User: The target is a GNAT family N-acetyltransferase from Vagococcus carniphilus.

Target sequence: MITTLPIEEKNNFHLVVIVEGEVVGTLMLSRTNQTTMRIEQVAISKKVQGQGLGVTLIEYAEEFSSELGFQYIFLTGRESAWSFYEKLGYQGNDVVEMNGTIRIKEFNKIIRVKEMETNG

Starting antibody Fv, numbered sequentially along each chain: VH: QVQLVQSGAEVKKPGASVKVSCKASGYNFSLYPIHWVRQAPGQGLEWMGNINILFDISNYAEKFKNRVTMTRDTSISTAYMELSRLRSDDTAVYYCARPSRPDKTNYWGQGTLVTVSS VL: DIVMTQSPLSLPVTPGEPASISCRSSQNLQNSYGKNYLEWYLQKPGQSPQLLIYKASNRFSGVPDRFSGSGSGTDFTLKISRVEAEDVGVYYCFQSLFVIRTFGQGTKVEIK

The two are predicted to dock like this:
Amino acid sequence: MITTLPIEEKNNFHLVVIVEGEVVGTLMLSRTNQTTMRIEQVAISKKVQGQGLGVTLIEYAEEFSSELGFQYIFLTGRESAWSFYEKLGYQGNDVVEMNGTIRIKEFNKIIRVKEMETNG
Amino acid sequence: QVQLVQSGAEVKKPGASVKVSCKASGYNFSLYPIHWVRQAPGQGLEWMGNINILFDISNYAEKFKNRVTMTRDTSISTAYMELSRLRSDDTAVYYCARPSRPDKTNYWGQGTLVTVSS
Amino acid sequence: DIVMTQSPLSLPVTPGEPASISCRSSQNLQNSYGKNYLEWYLQKPGQSPQLLIYKASNRFSGVPDRFSGSGSGTDFTLKISRVEAEDVGVYYCFQSLFVIRTFGQGTKVEIK
């Protein structure tokens, strides 16, 4: 079960995954601008990792953001999560940075298109 | 329970403007967009646009882009649709709606009849 | 804008018999997770529209199981397995994937 907490009224939303009454996953959404939402602080409890709950949480975050009118999502991904975000359709930029000893990248995804796409 | 209650019927002359209100209750008004849909007599449903309540950002169908303005007042949980330069073919029932989400019901206002006649 | 095309536009039915309504979208309605952002609404005479089906195939709360939705991508179908008298009205498909949403033309279902 995924639910939102209306804690920060203007720009931030907290989403949680609850299994049998326990919070086992969370993320925060913050507004970057009128069209762009940022996913931050993604965490899934180790005892439920590998059960697809990360996909479920990100999918819900995208749907939530799209229904609020956002067209793009950005996030920073640690190297250990790059494949996860790529499989969900996020595009990483070519710039690898360091956060301490951990390699990170920025990722983005279009979550609601304005017009018809061509070619294909 | 979630309710959307719209303002009453209006009669307008061509060239005038109309502003229809939609008062929301039973949920956090800022978390959900409001959509506006109209229906001319004997015709189908026509999506006009929506408004992101939290950020006060609207998207309009091309047909209405230059004549419609969608606004809201979060202090009274009310959304508004204003249509200007009215023509007789703007005679319709105007609905506000909160669109469906996987976790909750889809809600529609009761409709507001706007009649444009000389 | 995305064009939604319904067929037939008028559907006279006999109570107890099945009914089927087709909806075609000018563009693919699947998001990146393969979910189809296609809804079906019923507008009964004198009433506001009511949601029947969301994401192509999910019945909304309280909708009888004689209603089912199917299809994917650009082609979708609403079926009523046994039409009842209270099912009369106009049925609309509606896409909610793109920024600008669009309704189909509507299919009027009425008793013969």
């Amino acid at each position: 079960m995924i639910t939102t907490l209306p804690i920060e009224e203007k720009n931030n939303f907290h989403l949680v995954v609850i299994v049998e009454g326990e919070v086992v996953g969370t993320l925060m959404l913050s507004r970057t601008n009128q069209t762009t939402m940022r996913i931050e602080q993604v965490a899934i409890s180790k005892k439920v990792q590998g059960q697809g709950l990360g996909v479920t949480l990100i999918e819900y975050a995208e749907e939530f953001s799209s229904e609020l009118g956002f067209q793009y999502i950005f996030l920073t991904g640690r190297e250990s999560a790059w494949s996860f975000y790529e499989k969900l359709g996020y595009q990483g930029n070519d710039v690898v940075e360091m956060n301490g000893t951990i390699r990170i990248k920025e990722f983005n995804k279009i979550i609601r298109v304005k017009e018809m796409e061509t070619n294909g | 329970q979630v309710q959307l209650v719209q303002s009453g019927a209006e009669v307008k002359k061509p060239g005038a403007s109309v502003k229809v209100s939609c008062k929301a209750s039973g949920y956090n008004f800022s978390l959900y967009p409001i959509h506006w849909v109209r229906q001319a007599p004997g015709q189908g449903l026509e999506w006009m646009g929506n408004i992101n309540i939290l950020f006060d950002i609207s998207n309009y169908a091309e047909k209405f882009k230059n004549r419609v303005t969608m606004t809201r007042d979060t202090s009274i949980s009310t959304a508004y649709m204003e249509l200007s330069r009215l023509r007789s073919d703007d005679t319709a029932v105007y609905y506000c709606a909160r669109p469906s989400r996987p976790d909750k019901t889809n809600y529609w206002g009761q409709g507001t009849l706007v009649t444009v006649s000389s | 804008d995305i064009v939604m095309t319904q067929s037939p536009l008028s559907l006279p039915v006999t109570p107890g018999e099945p009914a089927s309504i087709s909806c075609r979208s000018s563009q693919n309605l699947q998001n990146s997770y393969g979910k189809n952002y296609l809804e079906w609404y019923l507008q009964k005479p004198g009433q506001s529209p009511q949601l029947l089906i969301y994401k192509a195939s999910n019945r909304f709360s309280g909708v009888p199981d004689r209603f089912s939705g199917s299809g994917s991508g650009t082609d979708f179908t609403l079926k009523i397995s046994r039409v009842e008298a209270e099912d009369v009205g106009v049925y609309y498909c509606f896409q909610s994937l793109f920024v600008i949403r669009t309704f189909g033309q509507g299919t009027k279902v009425e008793i013969k």

Advisor: All structures and binding effects here are computational predictions, with no experimental measurement behind them.

User: What does VH Asn52Trp do in the first trial?

Advisor: The predicted effect is negative. Neither the starting design nor this CDR-H2 variant settles into a reliable binding position, so contacts cannot explain the drop. The starting design remains the reference, the best so far.

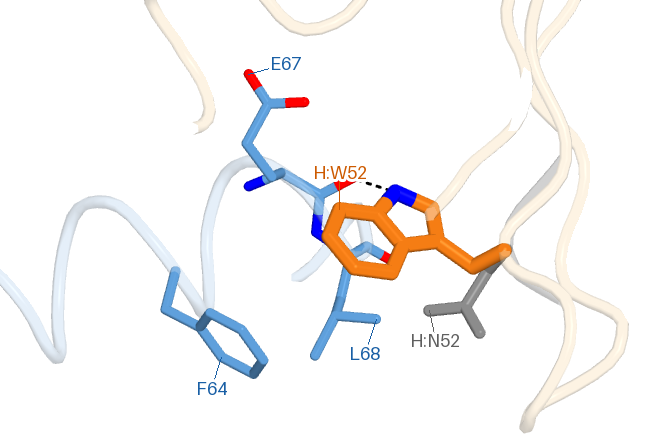
VH Asn52Trp near target Phe64, Glu67 and Leu68, with the old side chain gray, the new one orange and target residues blue. Each close-up shows one of several predicted models, with close polar atoms joined by dashes; the text follows the consensus of the predictions, so the two can differ.

User: What about VL Leu97Pro?

Advisor: It is predicted to be harmless, with no real gain. The reference offers no dependable contacts for comparison, and the new CDR-L3 proline only grazes target Arg112 and Val113. Leucine stays.

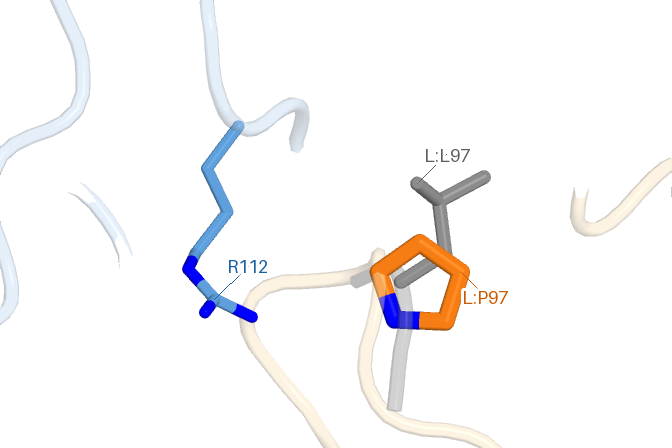
VL Leu97Pro beside target Arg112.

User: What happens with VH Phe55Tyr and VL Tyr37Phe together?

Advisor: The predicted effect is strongly positive, and this becomes the reference. The previously uncertain complex now has a defined arrangement. In CDR-H2, Tyr55 rests against target Arg31, Asn33, Gln34 and Phe70 and hydrogen-bonds to the backbone of Asn33. In CDR-L1, Phe37 lies against the target's helical Glu63. One ring gains a hydroxyl and the other loses one, but since they change together, neither can take the credit alone.

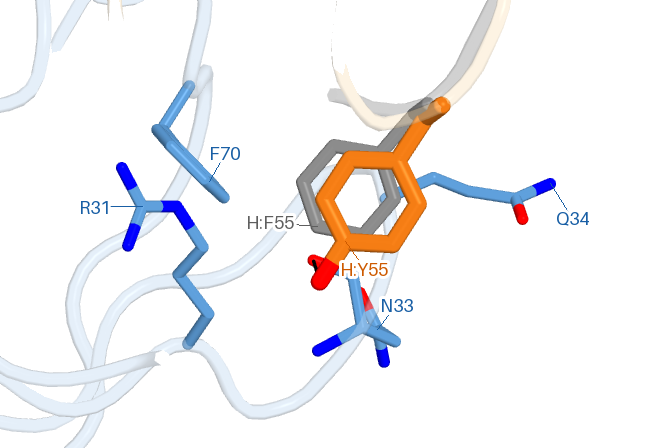
VH Phe55Tyr with target Arg31, Asn33, Gln34 and Phe70.

User: How does VH Asp103Ile fare?

Advisor: It is predicted to be helpful and is carried forward. The CDR-H3 aspartate has no consistent partner, whereas isoleucine meets target Phe64. A hydrophobic side chain plausibly suits that ring, and removing a negative charge may help near a glutamate-rich helix. Elsewhere, VL Gln27 gains contact with target Glu115 and VL Leu97 with Val113, while the backbone of VL residues 96 to 98 loses its hydrogen bonding to target Arg112.

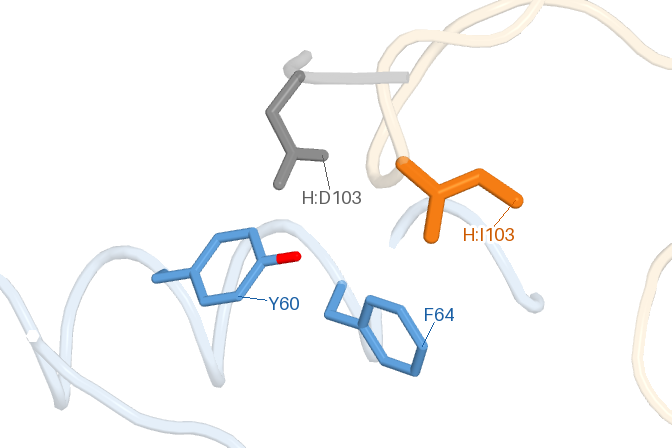
VH Asp103Ile near target Tyr60 and Phe64.

User: And VH Pro33Arg?

Advisor: This mutation is predicted to be very harmful, so proline stays. In CDR-H1, Pro33 sits against target Leu68. Arginine instead contacts target Glu67 and hydrogen-bonds to its backbone, but also brings positive charge close to Arg112. The binder shifts: VH Leu54 leaves target Arg31, and VH Tyr55 loses its contact and hydrogen bond with Asn33. The site seems to prefer a compact, nonpolar residue.

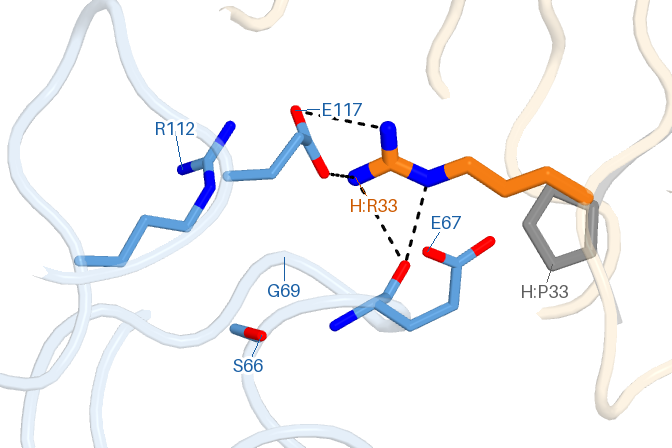
VH Pro33Arg among target Ser66, Glu67, Gly69, Arg112 and Glu117.

User: What comes of pairing VL Tyr33Thr with VL Phe98Tyr?

Advisor: The predicted effect is strongly negative, and neither is kept. In the reference, Tyr33 of CDR-L1 lies against target Val55, Glu59 and Glu62, hydrogen-bonding to Glu62, while Phe98 of CDR-L3 covers target Val113, Lys114 and Glu115. The variant has no reliable placement. Threonine may be too short to replace the tyrosine, but this trial cannot separate the mutations.

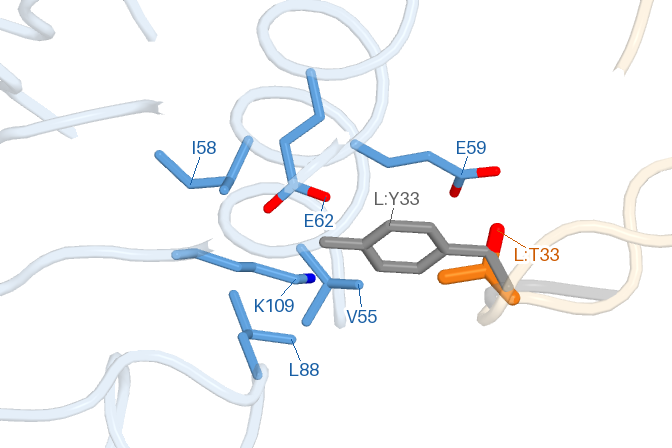
VL Tyr33Thr overlaid on the reference complex, near target Val55, Ile58, Glu59, Glu62, Leu88 and Lys109.

User: What does VH Arg101Pro do?

Advisor: It is predicted to make little difference, and the reference stands. Arg101 in CDR-H3 forms salt bridges with target Glu63 and Glu67, whereas proline only brushes Phe64. Meanwhile, the backbone of VL residues 96 to 98 regains hydrogen bonding to target Arg112, and VL Gln27, Leu97 and Phe98 lose contact with target Glu115, Val113 and Lys114, respectively. These changes may offset each other, or the salt bridges may contribute little, as is common on exposed surfaces.

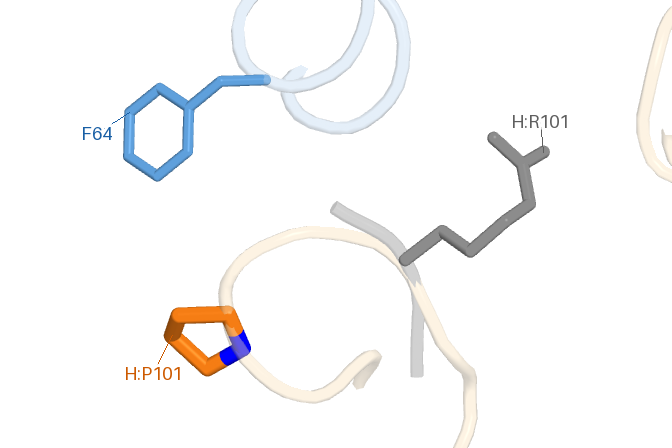
VH Arg101Pro beside target Phe64.

User: And VH Arg101Pro combined with VL Leu97Phe?

Advisor: The predicted effect is neutral, so neither is adopted. The salt bridges again disappear, with proline just reaching target Glu67. Where VL Leu97 touches target Val113, phenylalanine hydrogen-bonds through its backbone to Arg112, as do its neighbours. That also occurs with VH Arg101Pro alone, so it does not require the ring. At target Glu115, a backbone hydrogen bond from VL Ile2 appears and the VL Gln27 contact goes.

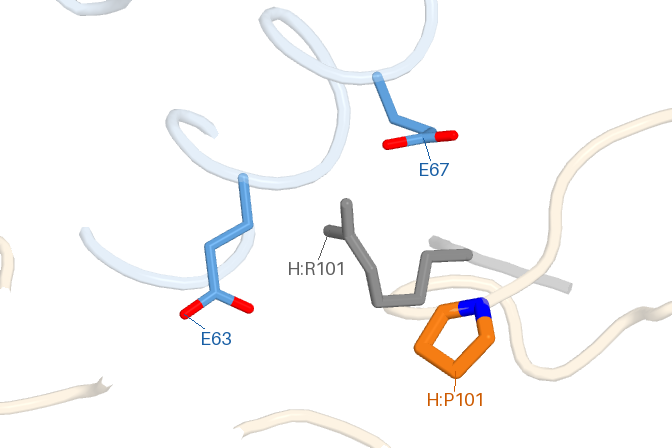
VH Arg101Pro with target Glu63 and Glu67.

User: How does VH Tyr55Leu turn out?

Advisor: It is predicted to be very harmful and is dropped. Tyrosine contacts target Asn33, Gln34 and Phe70 and hydrogen-bonds to the Asn33 backbone; with leucine, the complex is no longer well defined. Leucine has neither ring nor hydroxyl, which suggests that hydrophobicity alone is insufficient here.

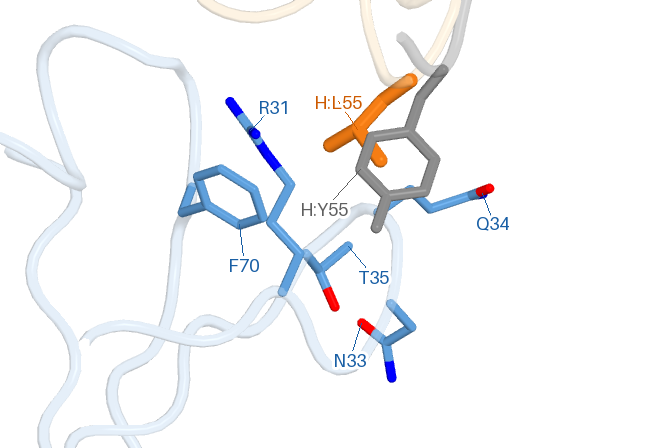
VH Tyr55Leu overlaid on the reference complex, near target Arg31, Asn33, Gln34, Thr35 and Phe70.

User: What about VH Tyr55Asp?

Advisor: Here the predicted effect is strongly negative, and tyrosine stays. Aspartate only skims target Gln34, giving up the rest of tyrosine's contacts. VH Ile53 gains contact with target Leu68, but VH Asn52 loses its hydrogen bond to that residue's backbone. A short, charged side chain apparently cannot replace the ring's reach and surface.

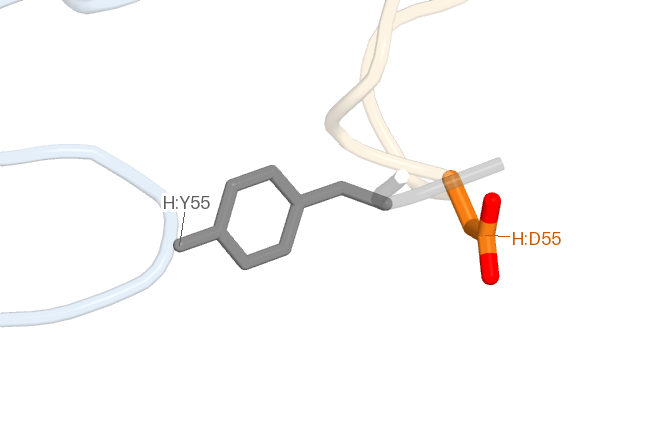
VH Tyr55Asp, with no target residue close enough to be drawn.

User: What is the result of VL Tyr33Asn?

Advisor: The mutation is predicted to be very harmful, leaving the reference unchanged. Tyrosine's contacts with target Val55, Glu59 and Glu62 give way to an uncertain binding position. Asparagine can form hydrogen bonds, but is probably too small to cover this helical surface while reaching Glu62.

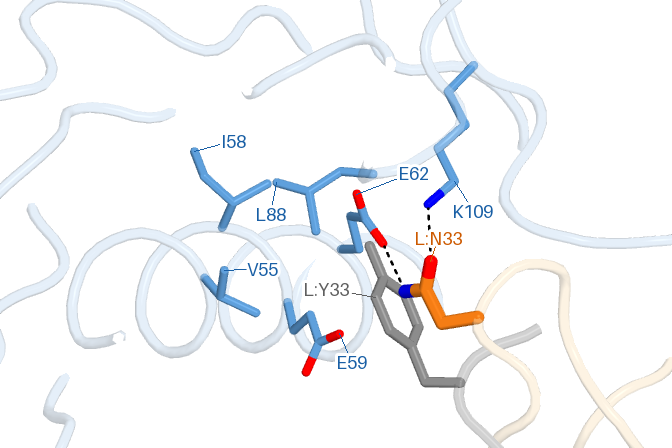
VL Tyr33Asn near target Val55, Ile58, Glu59, Glu62, Leu88 and Lys109.

User: And VL Tyr33Ile?

Advisor: Its predicted effect is also strongly negative, and it is not kept. Again no dependable complex emerges. Isoleucine might suit target Val55, but its side chain cannot hydrogen-bond to Glu62. Together with asparagine, this suggests that the site needs tyrosine's size, its mix of ring and hydroxyl, or both.

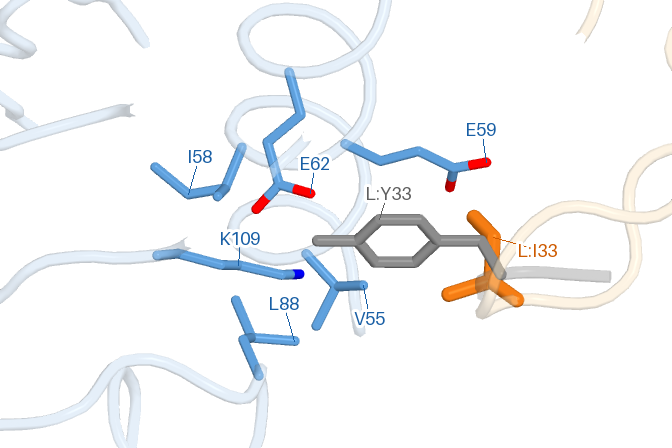
VL Tyr33Ile overlaid on the reference complex, near target Val55, Ile58, Glu59, Glu62, Leu88 and Lys109.

User: What does VH Leu54Tyr do?

Advisor: It is predicted to be helpful and becomes the reference. Leucine in CDR-H2 touches target Arg31; tyrosine keeps that contact and extends to Asn11, which VH Leu31 now also meets. The gain plausibly comes from broader coverage, and aromatic rings often sit well against arginine.

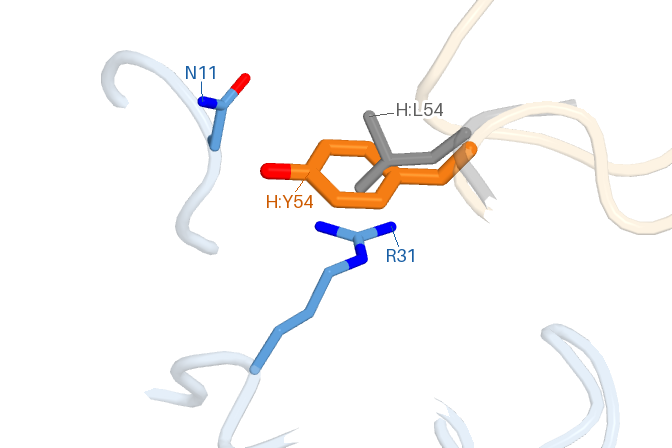
VH Leu54Tyr with target Asn11 and Arg31.

User: What about VH Tyr55Arg with VL Tyr33Phe?

Advisor: Together they are predicted to be very harmful, and both are dropped. In the reference, VH Tyr55 contacts target Arg31, Asn33, Gln34 and Phe70, and VL Tyr33 contacts target Val55, Glu59, Glu62 and Leu88. The variant cannot be placed reliably. Arginine could be repelled by target Arg31, and phenylalanine lacks the hydroxyl for bonding to Glu62, but their separate effects are unknown.

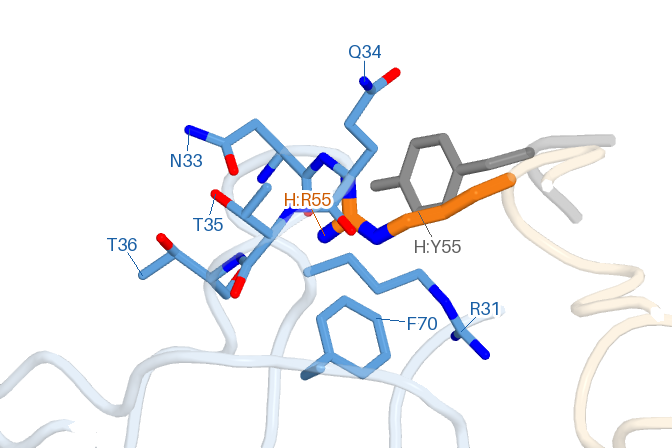
VH Tyr55Arg overlaid on the reference complex, near target Arg31, Asn33, Gln34, Thr35, Thr36 and Phe70.

User: Which design is best overall, and what does this target want?

Advisor: The best carries VH Leu54Tyr, Phe55Tyr and Asp103Ile with VL Tyr37Phe. It is predicted to bind far better than the start, with a well-defined interface.

Final sequence: VH: QVQLVQSGAEVKKPGASVKVSCKASGYNFSLYPIHWVRQAPGQGLEWMGNINIYYDISNYAEKFKNRVTMTRDTSISTAYMELSRLRSDDTAVYYCARPSRPIKTNYWGQGTLVTVSS VL: DIVMTQSPLSLPVTPGEPASISCRSSQNLQNSYGKNFLEWYLQKPGQSPQLLIYKASNRFSGVPDRFSGSGSGTDFTLKISRVEAEDVGVYYCFQSLFVIRTFGQGTKVEIK

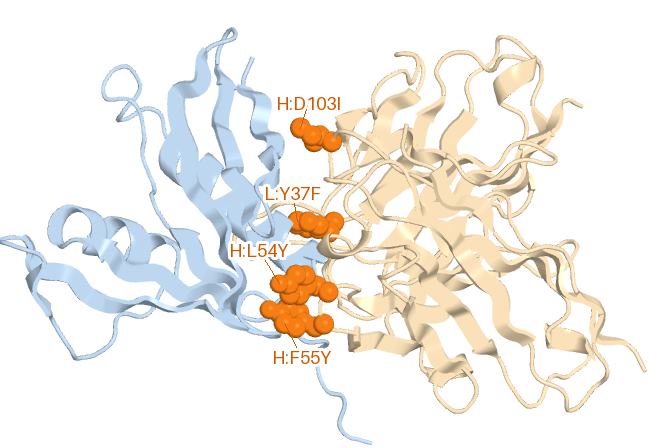
The final complex, with the target pale blue, the binder pale orange and side chains that differ from the start as orange spheres.

The predictions favor tyrosine at VH 55, bonded to the target's Asn33 backbone, and at VL 33, bonded to target Glu62. They also favor tyrosine at VH 54 against target Asn11 and Arg31, and compact proline at VH 33 against target Leu68. Isoleucine is preferred to aspartate at VH 103, although its contact with target Phe64 is not evident in the final model.

Other modelled contacts are not tested individually. VH Leu31 and Tyr32 cover target Glu8 and Phe13, VL Phe37 meets target Glu63, and VL Phe98 lies along target Val113 to Glu115. VL Lys35 and Lys55 form salt bridges with target Glu59 and Glu63, respectively.

VH 101 appears to tolerate losing its charge. The predictions argue against leucine or aspartate at VH 55, asparagine or isoleucine at VL 33, and arginine at VH 33, close to the target's own Arg112.